# Nanobody design review: pyruvate synthase

The target was pyruvate synthase, with this sequence: MFTIRIHGRAGQGCHKAAKIIGRAAFLSGYYVQDSVVYGPERRGAPVESFVRIDNKPITERGFIINPDFILIFDDSLEYKTILQDCSESMLIINTKMPKKKFQKFVKSISVIDANDLSKEILGETLPNTMMLGALVKKFNKLSLKVIEKAIDIEIGELKTENKEALHQGYKKVR

The starting nanobody, numbered sequentially along its chain: QVQLVESGGGLVQVGGSLRLSCVVSGSIDRLFVLGWYRQAPGKRREMVADIYAGGITDYAGSVKGRFTISRDNAKKTSYLQMNNVKPEDTGVYYCRLDSPGVYWGQGTQVTVSS

This is the structural model for those sequences.
């Protein structure tokens, strides 16, 4: 089983990212479970989503405590709390900060600045598809082509621009 | 290590039919997407059809309703049934495998004649 937990703020496409990953994993022939954890507020509130992916039917339920991957869409989130007791997870974070800033929390760290480039490509700061590109670079159970098809299914507008953001995320993640 | 071998290309008359096959061999975990691409003389290689592991298909607009892609997972094989072929279908047809990595076959020539 592979597990992914996504942290963002309302409006950053955290839930859409989970749906895209789930769709892509389903198209790849896996069993998939995706779910969301809402806060009471919509604007700017912390939100979480997660995806379980397996070769067999998924019976696990509830919160993912120690995911294989942690995606953080916004470095203004309380990432020290988010990363507590997740030292073995792969962190992928949207940040301009250097990797060493996170070394005391997790062993495996990837960084990408998804704000400026997503704004240029999409016309607004929306990091979700660029962060998925970063994930695909680090997670070898999905391909860019399958994520592109998932974007076609799950995203209603700006499909070409979101695919460009995906590819830039794949190229630029460090 | 991973090989894709196309077969079934050749000469076909306008309005006729042809069936292409692609066999995948070697050590591969999953066949995420099996596809057919083509390259006409003087043109870039273009997508013709894709079939995903779950059976979902996607087609280039120029071949919708005329071509059908299918797969046999037990035989690791994809098929392209080409019906009502047109002169613009002439080209080299390449099998493509997406399994995080991308693999291509050597290509098989299809020539549509009047």
């Amino acid at each position: 089983m592979f597990t992914i937990r996504i942290h963002g703020r309302a409006g950053q496409g955290c839930h859409k990212a989970a749906k895209i990953i789930g769709r892509a994993a389903f198209l790849s022939g896996y069993y998939v479970q995706d779910s969301v954890v809402y806060g009471p507020e919509r604007r700017g509130a912390p939100v979480e989503s997660f995806v379980r992916i397996d070769n067999k039917p998924i019976t696990e339920r509830g919160f993912i405590i120690n995911p294989d991957f942690i995606l953080i869409f916004d470095d203004s989130l309380e990432y020290k709390t988010i990363l507590q007791d997740c030292s073995e997870s792969m962190l992928i974070i949207n940040t301009k900060m250097p990797k060493k800033k996170f070394q005391k929390f997790v062993k495996s760290i990837s960084v990408i600045d998804a704000n400026d480039l997503s704004k240029e490509i999409l016309g607004e700061t929306l990091p979700n598809t660029m962060m998925l590109g970063a994930l695909v670079k680090k997670f070898n159970k999905l391909s860019l082509k399958v994520i592109e098809k998932a974007i076609d299914i799950e995203i209603g507008e700006l499909k070409t621009e979101n695919k460009e953001a995906l590819h830039q995320g794949y190229k630029k993640v460090r | 290590q991973v090989q894709l071998v196309e077969s079934g290309g050749g000469l076909v008359q306008v309005g006729g039919s042809l069936r292409l096959s692609c066999v995948v061999s070697g050590s591969i975990d999953r066949l995420f997407v099996l596809g057919w691409y083509r390259q006409a003389p003087g043109k870039r290689r273009e997508m013709v059809a894709d079939i995903y592991a779950g059976g979902i298909t996607d087609y280039a607009g120029s071949v919708k309703g005329r071509f059908t892609i299918s797969r046999d997972n037990a035989k690791k094989t994809s098929y392209l049934q080409m019906n009502n072929v047109k002169p613009e279908d002439t080209g080299v047809y390449y099998c493509r495998l997406d399994s995080p990595g991308v693999y291509w076959g050597q290509g098989t020539q299809v020539t549509v004649s009047s």

All structures and binding effects described here were computed, and none was measured in a laboratory.

## CDR2 and CDR1 around target residues 27–30

Evaluating I56V suggested better predicted binding, and this design became the incumbent. In the binder's CDR2, Val56 kept the contact that isoleucine had made with target Leu27. Binder Gly54 gained a backbone hydrogen bond to Leu27, and binder Arg30 gained hydrogen bonds to target Ser28 and Tyr30, although binder Phe32 left Tyr30. The shorter side chain may have let the loops settle more favorably.

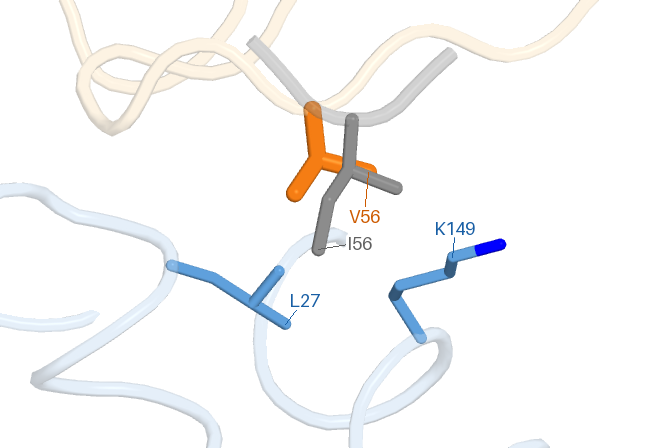
I56V beside target Leu27 and Lys149, with the old side chain gray, the new one orange and target residues blue. The close-ups each come from a single predicted structure, whose polar contacts are dashed; the text goes by what most predictions agree on, which may be fewer bonds.

I'd call R30K a loser for predicted binding. Arg30, in CDR1, had hydrogen-bonded to target Tyr30, Asn55 and the Ser28 backbone, whereas lysine only rested against Tyr30. The charge was conserved, so the loss probably reflected arginine's ability to reach several partners at once.

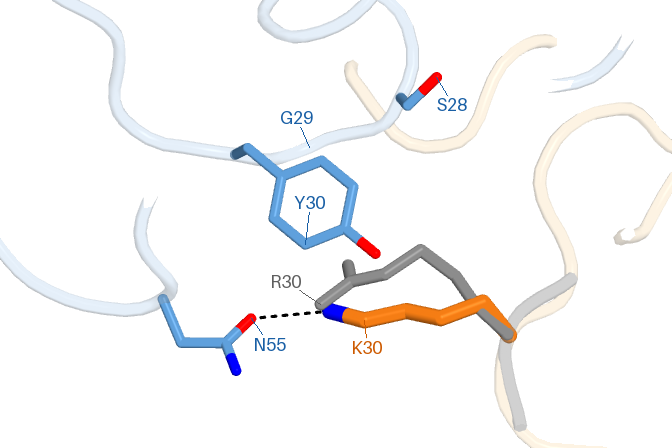
R30K with target Ser28, Gly29, Tyr30 and Asn55.

Predicted binding with D29V worsened. In the incumbent, CDR1's Asp29 formed a salt bridge with target Lys141, while valine found no lasting partner. Neighboring Arg30 also lost its bonds to target Ser28 and Asn55, suggesting that the aspartate helped position the loop.

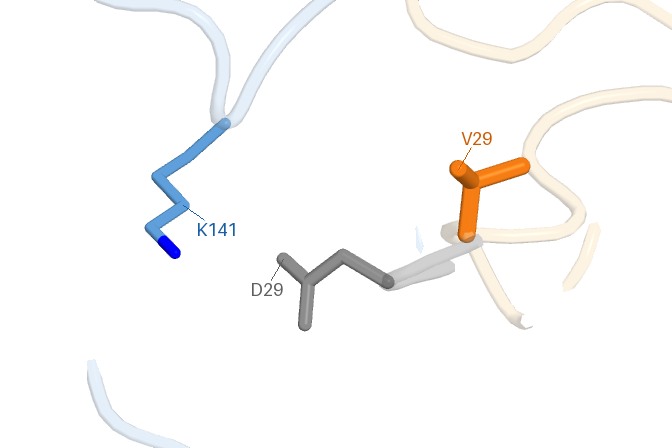
D29V with target Lys141.

## Around target Lys141 and Lys145

When introduced into this binder, D50Q severely impaired predicted binding. Asp50, in CDR2, had formed a salt bridge with target Lys145. The variant could not be placed reliably on the target, so its contacts were unknown, but losing the charge partner for that lysine was a plausible cause.

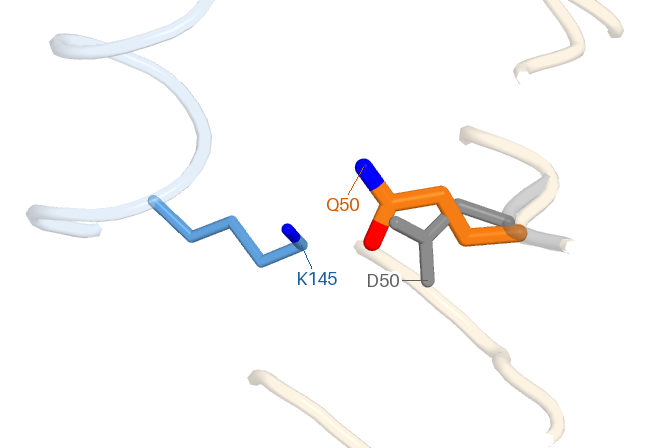
D50Q laid onto the earlier design's pose, with target Lys145.

With F32Y in place, the target was predicted to be engaged about as well as by the incumbent, and the swap was not kept. CDR1's Phe32 had touched target Ser28, Lys141 and Leu142. Tyrosine gave up Leu142 but hydrogen-bonded to target Tyr30 and the Lys141 backbone. Elsewhere, binder Tyr37 gained a bond to target Lys145 and binder Asp98 lost one to target Ser143. These changes apparently balanced out.

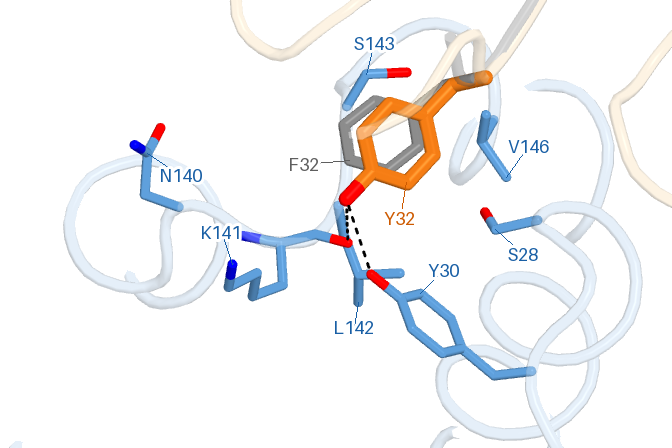
F32Y with target Ser28, Tyr30, Asn140 to Ser143, and Val146.

## CDR2 along target Leu27 and Lys149

Assessing G54A pointed to better predicted binding, making I56V+G54A the incumbent. Alanine retained glycine's backbone hydrogen bond to target Leu27 and added packing against Phe26 and Leu27. Its methyl group likely covered a small hydrophobic patch without disturbing the loop. Binder Phe32 also reached target Val146, while Arg30 traded its bonds to target Ser28 and Tyr30 for one to the Gly29 backbone.

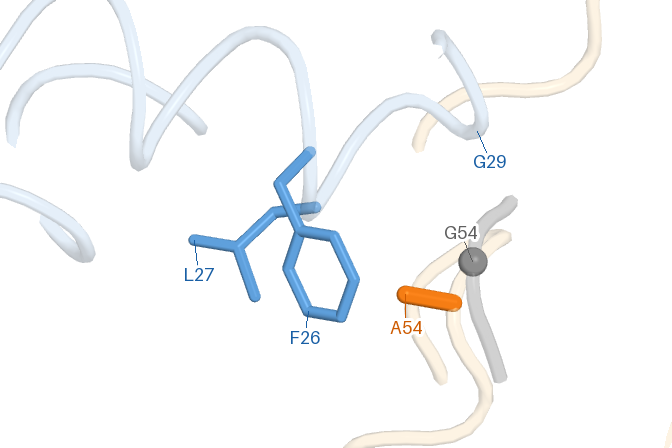
G54A with target Phe26, Leu27 and Gly29.

I'd call D58Y a heavy loser for predicted binding. Binder Asp58 had paired with target Lys149, and the tyrosine design yielded no trustworthy complex. The lost charge, the added bulk or both could have been responsible.

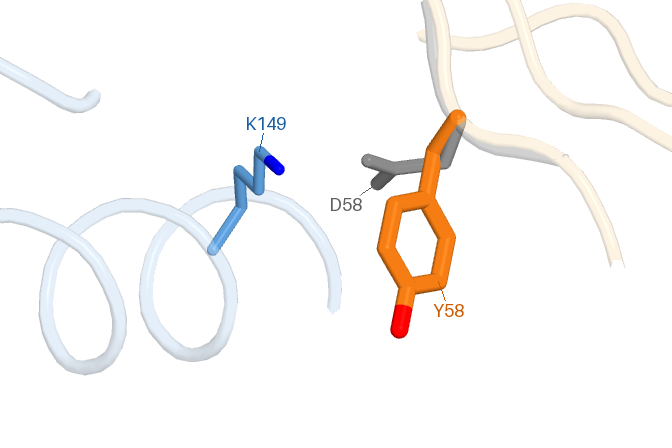
D58Y laid onto the earlier design's pose, with target Lys149.

Modelled binding with Y52P worsened sharply. Binder Tyr52 had lain against target Leu27, Val146 and Lys149, and without it the binder's placement was uncertain. The ring probably mattered because it spanned both hydrophobic residues and the lysine's hydrocarbon stem. Proline may also have distorted CDR2.

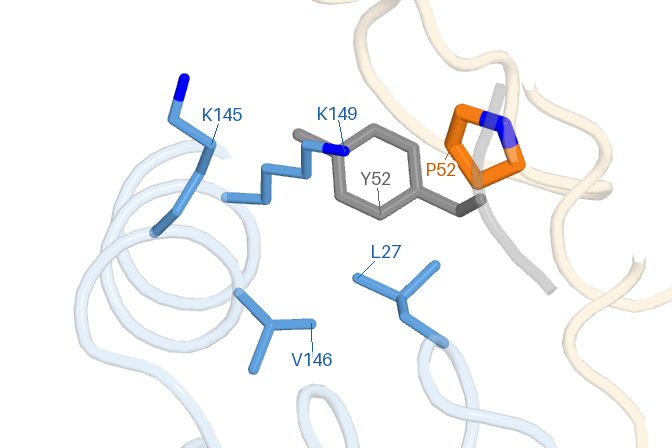
Y52P with target Leu27, Lys145, Val146 and Lys149.

Once introduced, V56Q greatly impaired predicted binding. Glutamine still touched target Leu27, as valine had, but binder Tyr52 lost Leu27 and Val146, and Asp98 lost its bond to target Ser143. A polar amide seemed a poor neighbor for this hydrophobic cluster.

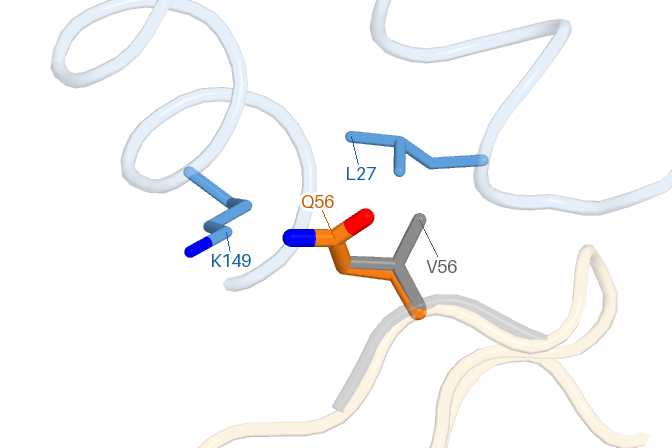
V56Q with target Leu27 and Lys149.

## CDR1 beside target Ser28

With F32P in place, the target was predicted to be engaged better than by the incumbent, and the swap was carried forward alongside I56V+G54A. Phe32 had contacted target Ser28, Lys141, Leu142, Ser143 and Val146. Proline kept only Ser28, while Pro100 in the binder's CDR3 picked up Lys141. The contacts did not explain the gain, though proline may have stiffened CDR1 in a useful shape.

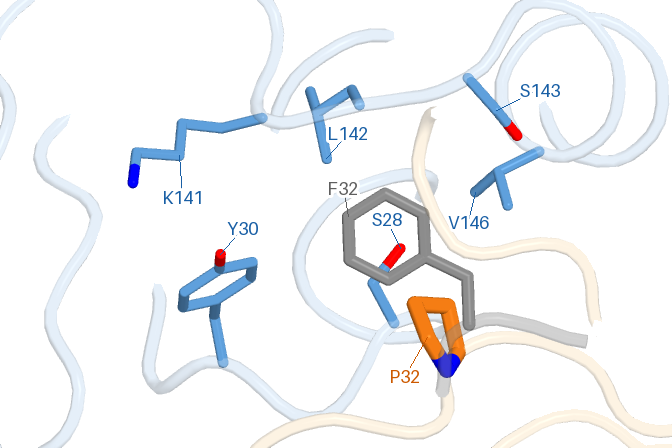
F32P with target Ser28, Tyr30, Lys141 to Ser143, and Val146.

Evaluating R30W suggested poorer predicted binding. Tryptophan spread over target Ser28, Tyr30, Lys141 and Leu142 and hydrogen-bonded to the Ser28 backbone, but lost arginine's bonds to target Gly29 and Asn55. CDR3 also lost its Asp98 contact with target Ser143 and its Pro100 contact with Lys141. As with lysine, arginine's polar network appeared hard to replace, even with broader packing.

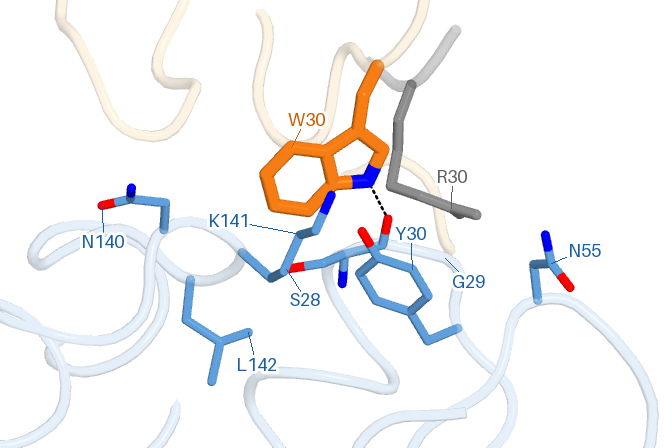
R30W with target Ser28 to Tyr30, Asn55, and Asn140 to Leu142.

## CDR2 across the two target helices

I'd call A54F a major loser for predicted binding. Phenylalanine touched target Phe26 and Gly29 but gave up both the packing and the backbone hydrogen bond that alanine had made with Leu27. The site seemed to have room for a methyl group, whereas a ring probably pushed the loop away.

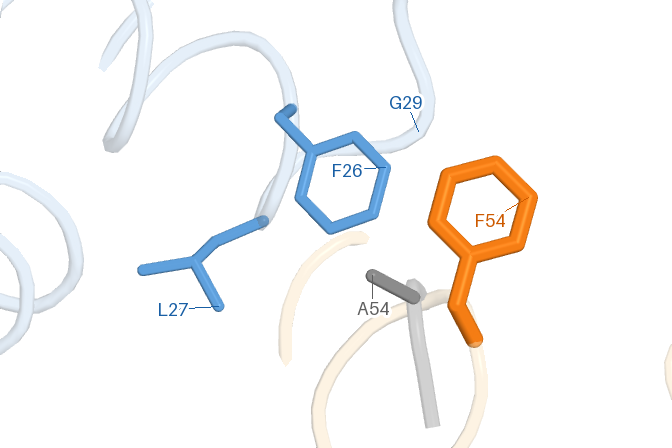
A54F with target Phe26, Leu27 and Gly29.

Predicted binding with D50V worsened. Valine leaned on target Lys145 without replacing the salt bridge, binder Val33 lost that lysine, and Asp98 lost target Ser143. Binder Arg96 no longer sat near the like-charged Lys145, but any relief was insufficient. Both neutral replacements lost ground, pointing to the charge of Asp50, although the contacts left it unclear why glutamine fared worse.

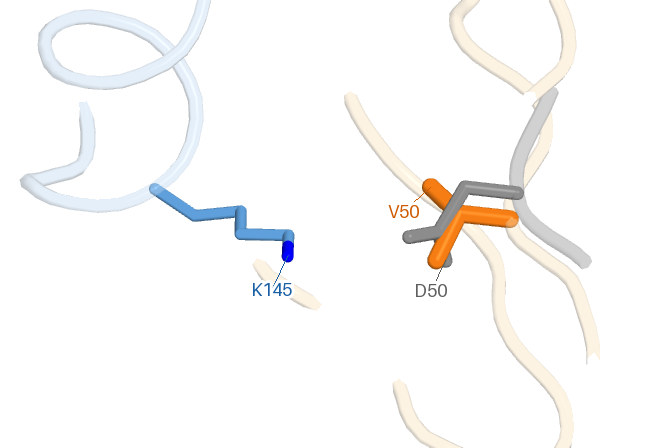
D50V with target Lys145.

When introduced into this binder, Y52D badly impaired predicted binding, leaving no dependable placement on the target. Despite the nearby target lysines, an acid did not substitute for tyrosine's packing against Leu27, Val146 and Lys149. Together with the proline result, this suggested that the large ring itself was needed.

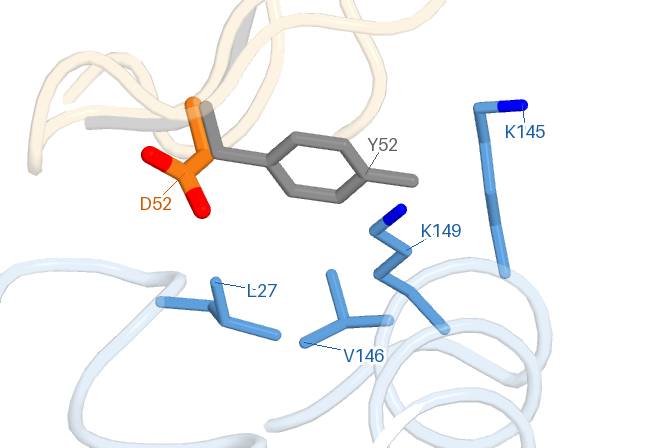
Y52D laid onto the earlier design's pose, with target Leu27, Lys145, Val146 and Lys149.

With V56L in place, predicted engagement roughly matched the incumbent's, and valine stayed. Leucine kept target Leu27 and reached Lys149, but binder Tyr52 lost Leu27, among other shifts near target Ser143 and Lys145. The position seemed to tolerate different aliphatic side chains, with no benefit from extra size.

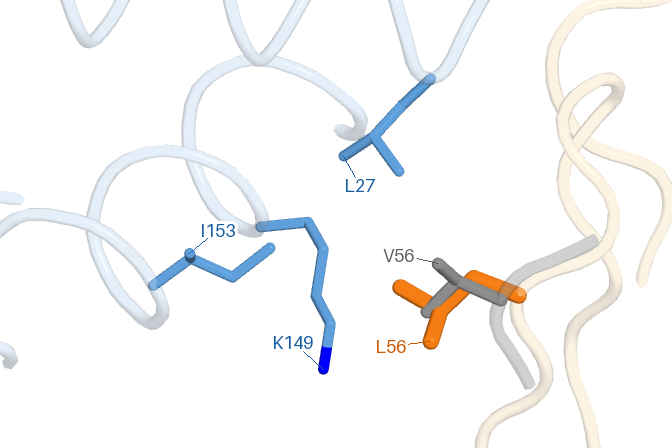
V56L with target Leu27, Lys149 and Ile153.

## The resulting interface

The best design overall was I56V+G54A+F32P, with a confidently modelled interface and far better predicted binding than the start.

Its sequence: QVQLVESGGGLVQVGGSLRLSCVVSGSIDRLPVLGWYRQAPGKRREMVADIYAAGVTDYAGSVKGRFTISRDNAKKTSYLQMNNVKPEDTGVYYCRLDSPGVYWGQGTQVTVSS

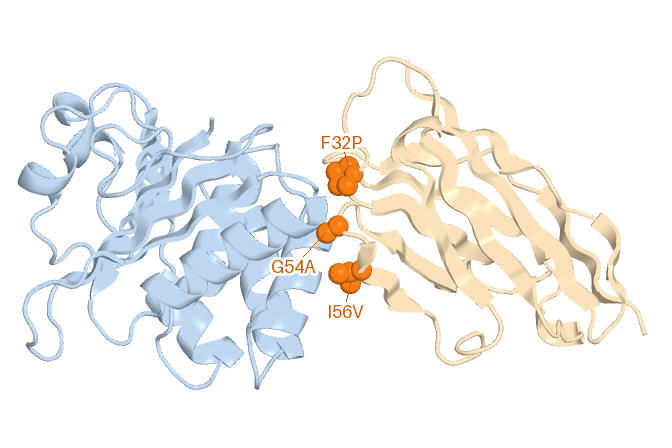
The whole final complex, with the target pale blue, the binder pale orange and side chains that differ from the start as orange spheres.

## What the predictions favored

The predictions favored close hydrophobic packing around target Phe26, Leu27 and Val146. On the binder, that meant the ring of Tyr52, a small alanine at 54 and an aliphatic residue such as valine at 56, with the backbones of residues 53 and 54 hydrogen-bonding to Leu27.

They also favored acids opposite the target's lysines: binder Asp50 for Lys145 and Asp58 for Lys149. Asp29 was worth keeping too, although its bridge to Lys141 appeared only in an intermediate design. In CDR1, Arg30 suited the polar site at target Gly29, Tyr30 and Asn55, and proline was preferred at 32.

The changes to avoid were removing those acids, replacing Arg30 or the Tyr52 ring, adding bulk at 54 and putting a polar side chain at 56. Broader contact alone was a poor guide to predicted binding, since tryptophan at 30 touched more of the target and lost, while proline at 32 touched less and won.